User: How can a small protein grip a surface where alanines, valines and leucines lie among charged side chains, covering the greasy parts without burying a charge that has no partner? The target is the receptor ligand binding region domain-containing protein from Neoptera.

Target sequence: MGSTVGRLFSRQCEGTLVLKEYEYLPKRKSNRIVSILGLFELSVGDAPRADGVSELAAARLAVEHVNKRGLLPGYRLHLITNDTKCDPGVGVDRFFHALYTERDSRMVMLLGTACSEVTESIAKIVPYWNIVQVS

Starting minibinder, 91 residues: MEKYDFSKMSDEQKNELFQSLVKRQAGASGSPESIVRQVLVNFQIIALQNGENPEDVAGFKDDDGNPLIISDKELKAYAKIARAYKKIALQ

Predicted starting complex, target first:
Amino acid sequence: MGSTVGRLFSRQCEGTLVLKEYEYLPKRKSNRIVSILGLFELSVGDAPRADGVSELAAARLAVEHVNKRGLLPGYRLHLITNDTKCDPGVGVDRFFHALYTERDSRMVMLLGTACSEVTESIAKIVPYWNIVQVS
Amino acid sequence: MEKYDFSKMSDEQKNELFQSLVKRQAGASGSPESIVRQVLVNFQIIALQNGENPEDVAGFKDDDGNPLIISDKELKAYAKIARAYKKIALQ
Repeated sequence: MGSTVGRLFSRQCEGTLVLKEYEYLPKRKSNRIVSILGLFELSVGDAPRADGVSELAAARLAVEHVNKRGLLPGYRLHLITNDTKCDPGVGVDRFFHALYTERDSRMVMLLGTACSEVTESIAKIVPYWNIVQVS
Repeated sequence: MEKYDFSKMSDEQKNELFQSLVKRQAGASGSPESIVRQVLVNFQIIALQNGENPEDVAGFKDDDGNPLIISDKELKAYAKIARAYKKIALQ
């Protein structure tokens, strides 16, 4: 996992210091909705996963904190959540479903997941949409 | 006023800030505290990638004017609530 979040760039060669700028956030001139996709293992097999419930609650509190504190002036954060069941196919399906259903907002971040196999599968995909993945 | 002046930072200084934010993100595993920090710090990283001051995007200051997106007290309170939800889910 480490420092692969959102394909963030560092010095690749000591003689070339380059920040690659992507438009991950819309310009700050509008009161726009930006979305975070939270993918959690809320169940594994047929059993509920209590740690997933705690993780989901933490994500909701963080989003509420941002909105209530106005930490993103001109934007409102929208959290979308789904259960991956620690199944990579489910995780990828939920990712694309969220992209499709949230067409009127900008998805900027993906939280997920505690299951490394799901995280790895999604990590291969999210760079094509300029989404920062956090696991 | 800010502790540092982002508009006067060189590209090298901005890259050093970027690296420090990435390190802060790589902290605690799987805990409610880690999730809250990750959401907040990643908006600072996104701002920097857009060429914007991370403090402008994520409210980078605490109540005393120090750069901090969340106080330790707030973080502990949120983590306590998240763990209460875990206890309820366990019955």

Expert: It has to match both shape and polarity. All structures here are modelled, and each verdict on binding comes from a predicted interface score, not a measurement. Mutations are always in the binder, and the residues they contact are the target's.

User: What does Q49F do? Gln49, in helix 2, lies against Tyr24.

Expert: It scores below the starting design. The phenylalanine meets Val132 instead, the binder shifts, and its Phe43 loses Ile36 and Leu77. The new hydrophobic contacts apparently do not repay those lost.

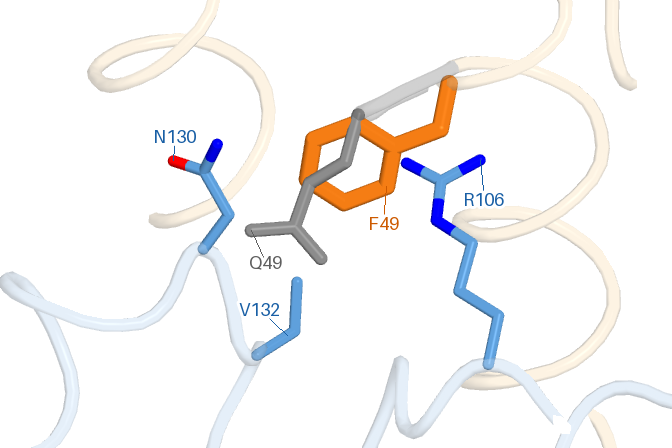
Q49F near target Arg106, Asn130 and Val132, with the old side chain gray, the new orange and target residues blue. Each close-up shows one of several predicted models, with close polar atoms joined by dashes; the text goes by what most predictions agree on, which may be fewer bonds.

User: And L40N with Y85L? Leu40 in helix 2 touches His65, and Tyr85 in helix 3 touches Ala57.

Expert: The pair ranks far lower, with no reliable placement of the binder. A polar amide or the loss of a broad ring could each spoil the packing.

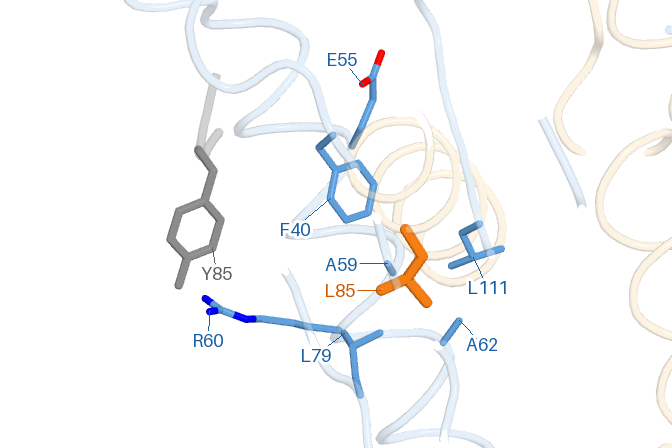
Y85L overlaid on the earlier pose, with target Phe40, Glu55, Ala59 and Ala62.

User: What about P32A and A58G? Pro32 in helix 2 grazes target Ser54 and Ala58, while the binder's own Ala58, in a loop, forms a backbone hydrogen bond with Leu71.

Expert: They are predicted to be strongly deleterious, and the docking becomes uncertain. Both increase backbone freedom, which may loosen the binder.

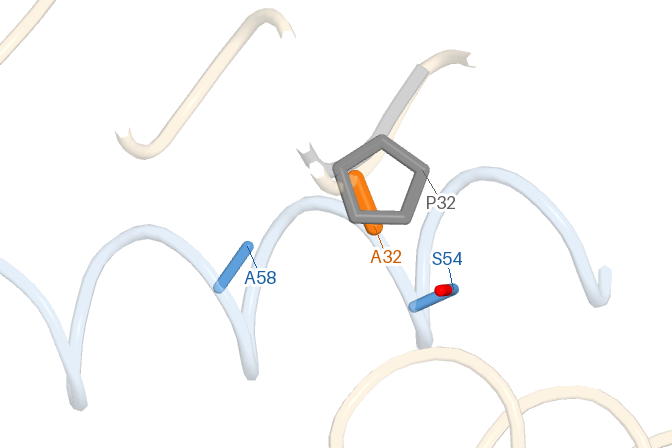
P32A beside target Ser54 and Ala58.

User: Tyr78 in helix 3 rests against Leu61 and His65 and hydrogen-bonds to the latter. How does Y78F fare?

Expert: It scores far below the current lead, without a dependable complex. Only the hydroxyl is removed, so its hydrogen bond probably matters.

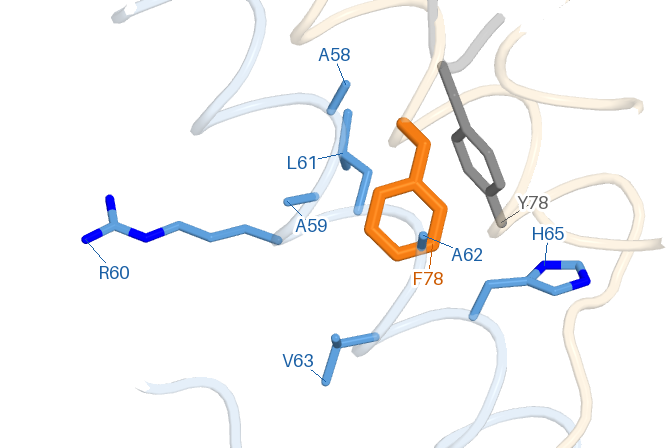
Y78F overlaid on the earlier pose, near target Leu61, Ala62 and His65.

User: What of F43I, V57Q and G59M? Phe43 in helix 2 contacts Ile36, Leu72, Leu77 and Met109. In the loop, Val57 touches Leu72 and Gly59 has no steady partner.

Expert: This design is far inferior by the score and finds no convincing position. Isoleucine's branching near the backbone, or polar glutamine beside Leu72, may fit badly, but the effects cannot be separated.

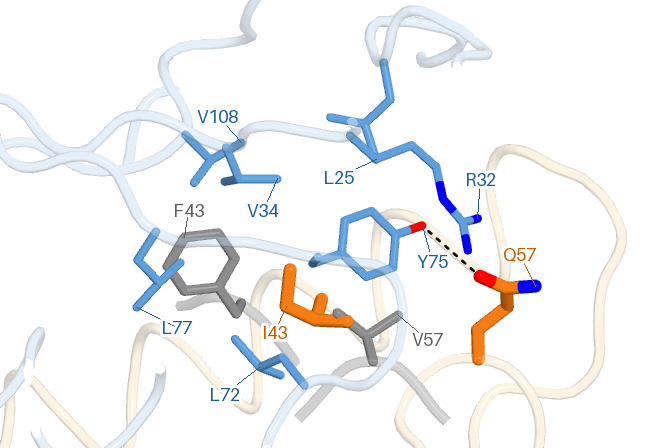
F43I and V57Q with target Val34, Leu72, Tyr75 and Leu77.

User: How about Q49V, at the glutamine beside Tyr24?

Expert: It is predicted to weaken binding greatly, leaving the arrangement unresolved. Like phenylalanine, valine lacks the amide, which may be what this position needs.

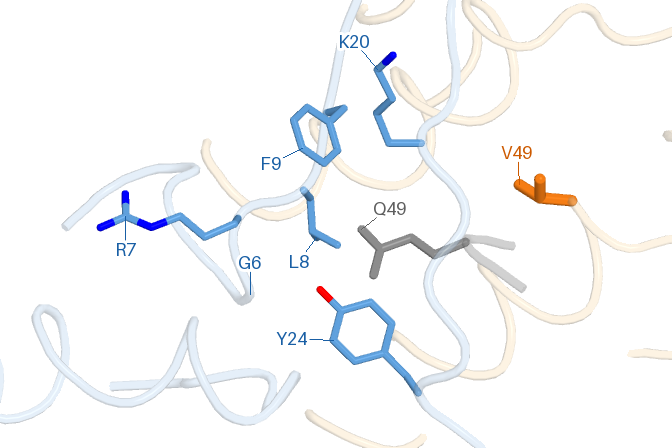
Q49V overlaid on the earlier pose, near target Lys20 and Tyr24.

User: Consider K14I, A58V and A82V. Lys14 in helix 1 brushes Leu19, and the binder's Ala58 has its backbone bond to Leu71. Ala82 in helix 3 touches target Ala58 and bonds to Ser54 through its backbone.

Expert: Together they rank far lower, and no trustworthy complex emerges. Valine may crowd the close approach at position 82, though either other mutation could contribute.

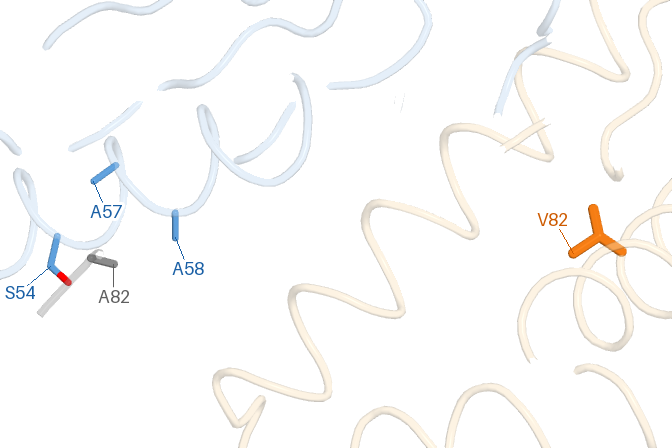
A82V overlaid on the earlier pose, with target Ser54, Ala57 and Ala58.

User: What happens with N42A? Asn42 in helix 2 sits against Met109 and Val134.

Expert: It is predicted to be beneficial and becomes the current lead. Alanine only skims Ile36, Leu77 and Met109, but the binder resettles. Its Phe18 reaches Val132, Val22 reaches Val134 and Val39 reaches Ala59, while Phe43 gives up Ile36 and Leu77. Removing an amide from this greasy patch probably allows a better overall fit.

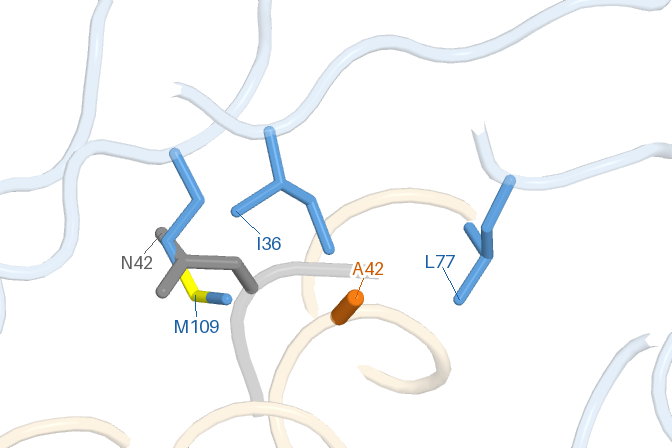
N42A facing target Ile36, Leu77 and Met109.

User: Glu74 in helix 3 forms a salt bridge with Arg69. What does E74L do?

Expert: It scores far below the current lead, and the binder's position becomes doubtful. Leucine cannot pair with arginine, which likely explains the drop.

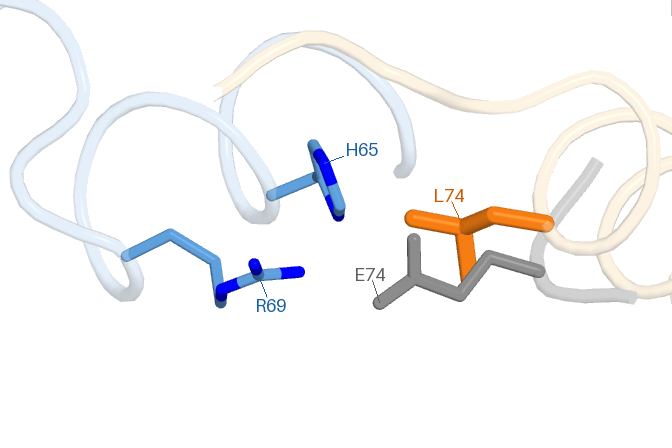
E74L overlaid on the earlier pose, near target His65 and Arg69.

User: And V39A with L40A, in helix 2? Val39 now contacts Ala59, Ala62 and Val63, and Leu40 just reaches Val66.

Expert: The pair is predicted to be strongly deleterious, with no credible docking. Shortening both probably leaves a gap against the target helix.

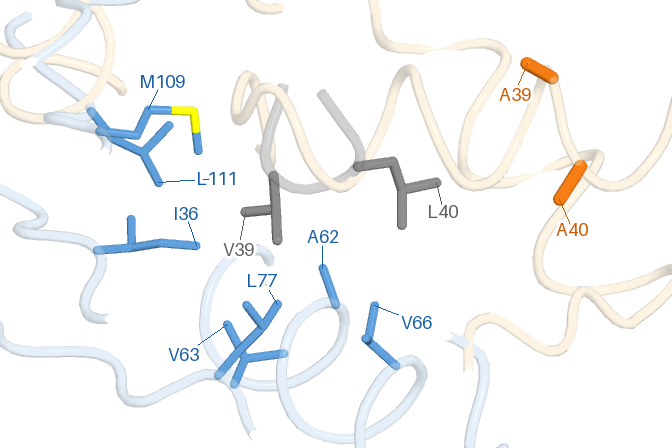
V39A and L40A overlaid on the earlier pose, with target Ala62, Val63 and Val66.

User: What about I46V? Ile46 in helix 2 nestles against Val34, Leu72 and Tyr75.

Expert: It is predicted to be neutral and is not carried forward. With some repositioning, valine keeps Val34 and Leu72 and trades Tyr75 for Val108. Either branched side chain seems to suit this patch.

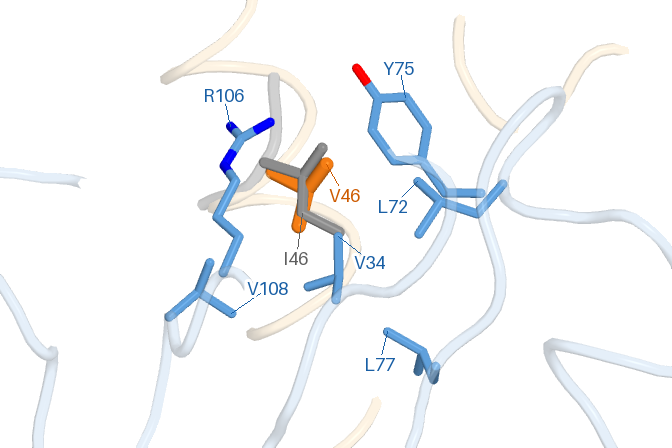
I46V among target Val34, Leu72, Tyr75 and Val108.

User: How do Q38A, L40M and F43L fare, all in helix 2? Gln38 touches Val134, Leu40 grazes Val66, and Phe43 meets Val66, Leu71 and Leu72.

Expert: This design ranks higher and becomes the current lead. Ala38 and Leu43 keep their predecessors' partners, while Met40 spreads across Ala62, His65 and Val66. The binder's Ser29 also gains a hydrogen bond to the Ser135 backbone. Methionine's flexible reach may help, but no mutation can be credited alone.

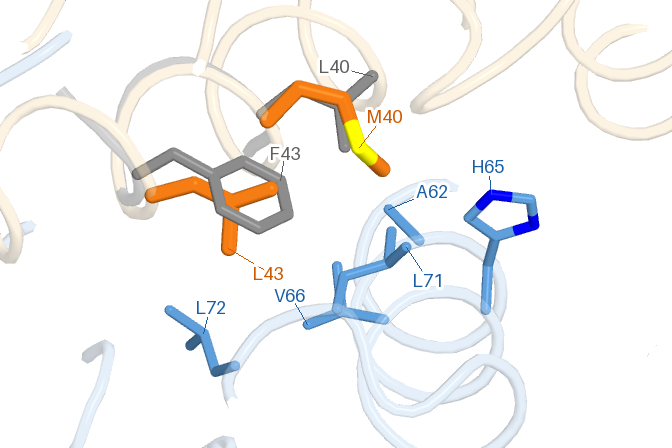
F43L and L40M with target Ala62, His65, Val66, Leu71 and Leu72.

User: What of Q49K and I81N? Gln49 now lightly contacts Arg106, Val108 and Asn130, and Ile81 in helix 3 lies against Leu61.

Expert: They are far inferior by the score. The binder moves, with Lys49 only brushing Asn130 and Asn81 meeting Pro127 instead of Leu61. A positive charge near Arg106 and lost hydrophobic cover for Leu61 are both plausible causes.

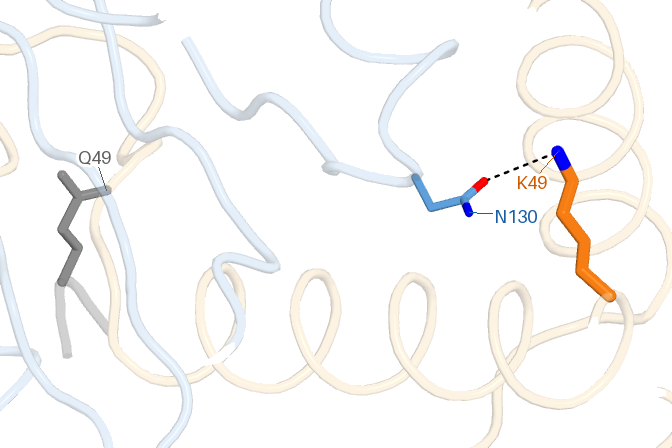
Q49K near target Asn130.

User: And I45V with S71I? Ile45 in helix 2 touches Val132, and the loop residue Ser71 has no lasting contact.

Expert: The pair scores far below the current lead. Val45 retains Val132 and Ile71 still has no partner, so their own contacts do not explain it. Elsewhere, the binder's Met40 loses Ala62 and His65, suggesting an indirect effect.

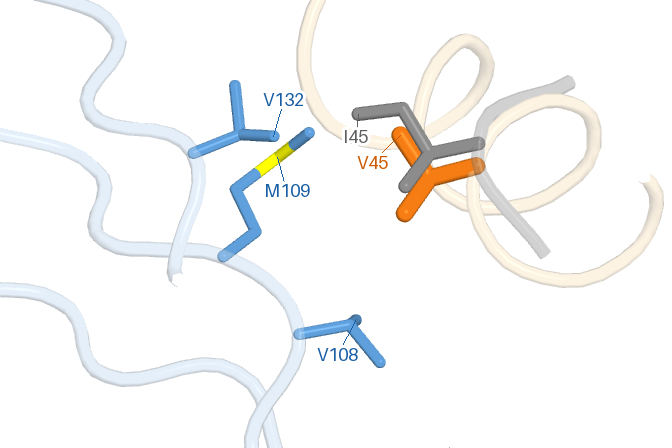
I45V with target Val108, Met109 and Val132.

User: What about A42F and E74S? Ala42 rests on Met109, and Glu74 pairs with Arg69.

Expert: They are predicted to weaken binding greatly, and the complex cannot be placed reliably. The ring may be too large here, but serine also removes the charge, whose loss with E74L was already costly.

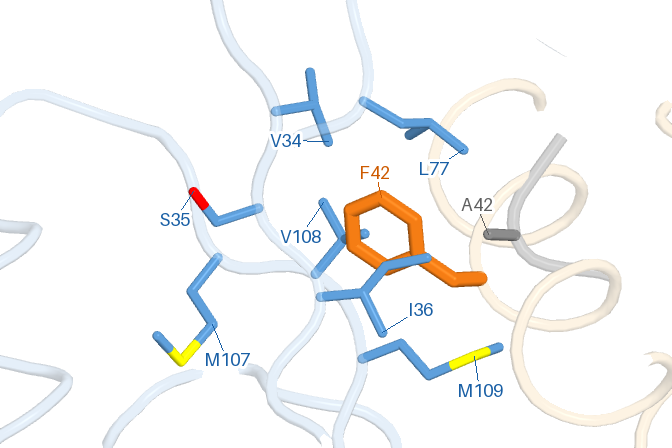
A42F overlaid on the earlier pose, near target Ile36, Leu77 and Met109.

User: How about G30L and I69F, both in loops? Gly30 skims Glu55, and Ile69 touches Leu71.

Expert: This design is superior by the score and becomes the current lead. Leu30 contacts Glu55, Gly112, Thr113, Ala114, Val134 and Ser135, while Phe69 makes a backbone hydrogen bond to His65. The binder's Gln49 gains a hydrogen bond to Arg106, and Ser29 lets go of Ser135. Leucine plausibly fills space that glycine left empty, though neither mutation is tested alone.

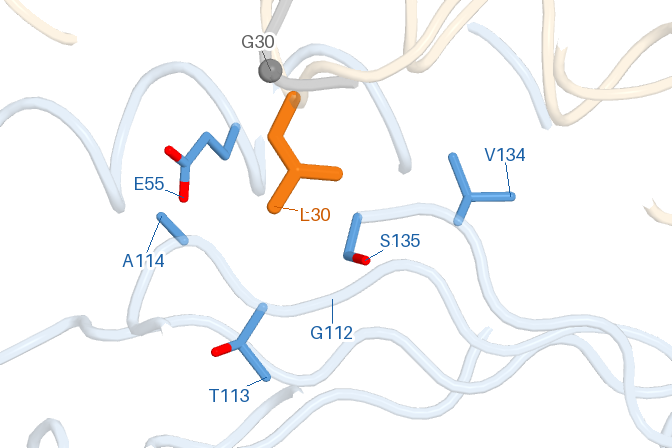
G30L among target Glu55, Gly112, Thr113, Ala114, Val134 and Ser135.

User: Which design is best overall?

Expert: The one combining N42A, Q38A, L40M, F43L, G30L and I69F. It ranks far higher than the start, with a confidently predicted interface.

Its sequence: MEKYDFSKMSDEQKNELFQSLVKRQAGASLSPESIVRAVMVALQIIALQNGENPEDVAGFKDDDGNPLFISDKELKAYAKIARAYKKIALQ

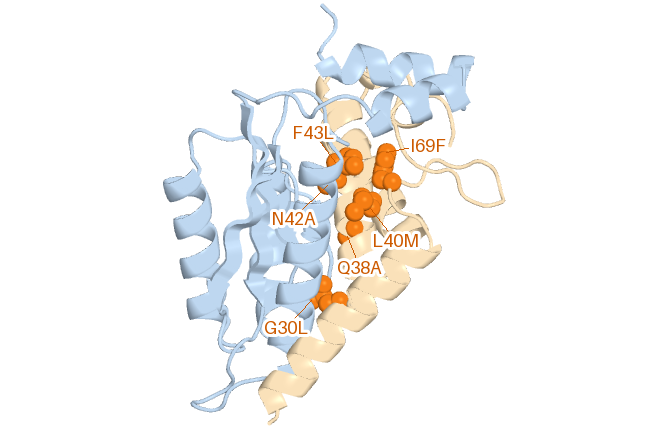
The final complex, with the target pale blue, the binder pale orange and side chains that differ from the start as orange spheres.

User: What does this target want from a binder?

Expert: The predictions favor a hydrophobic face on helix 2, with Val39, Met40 and Leu43 along the target helix bearing Ala62 and Val66, isoleucine or valine at 46, and a small alanine at 42 against Met109. Leu30 extends that surface from a loop, although its benefit, like those of Met40 and Leu43, is seen only in combination.

They also favor keeping specific polar partners: the binder's Tyr78 with His65, Glu74 with Arg69, and Gln49 near Arg106. The clearest things to avoid are removing that hydroxyl, acid or amide. Less certainly, the predictions disfavor shortening 39 and 40 together, adding bulk at 42 or 82, and putting polar side chains at 40 or 81.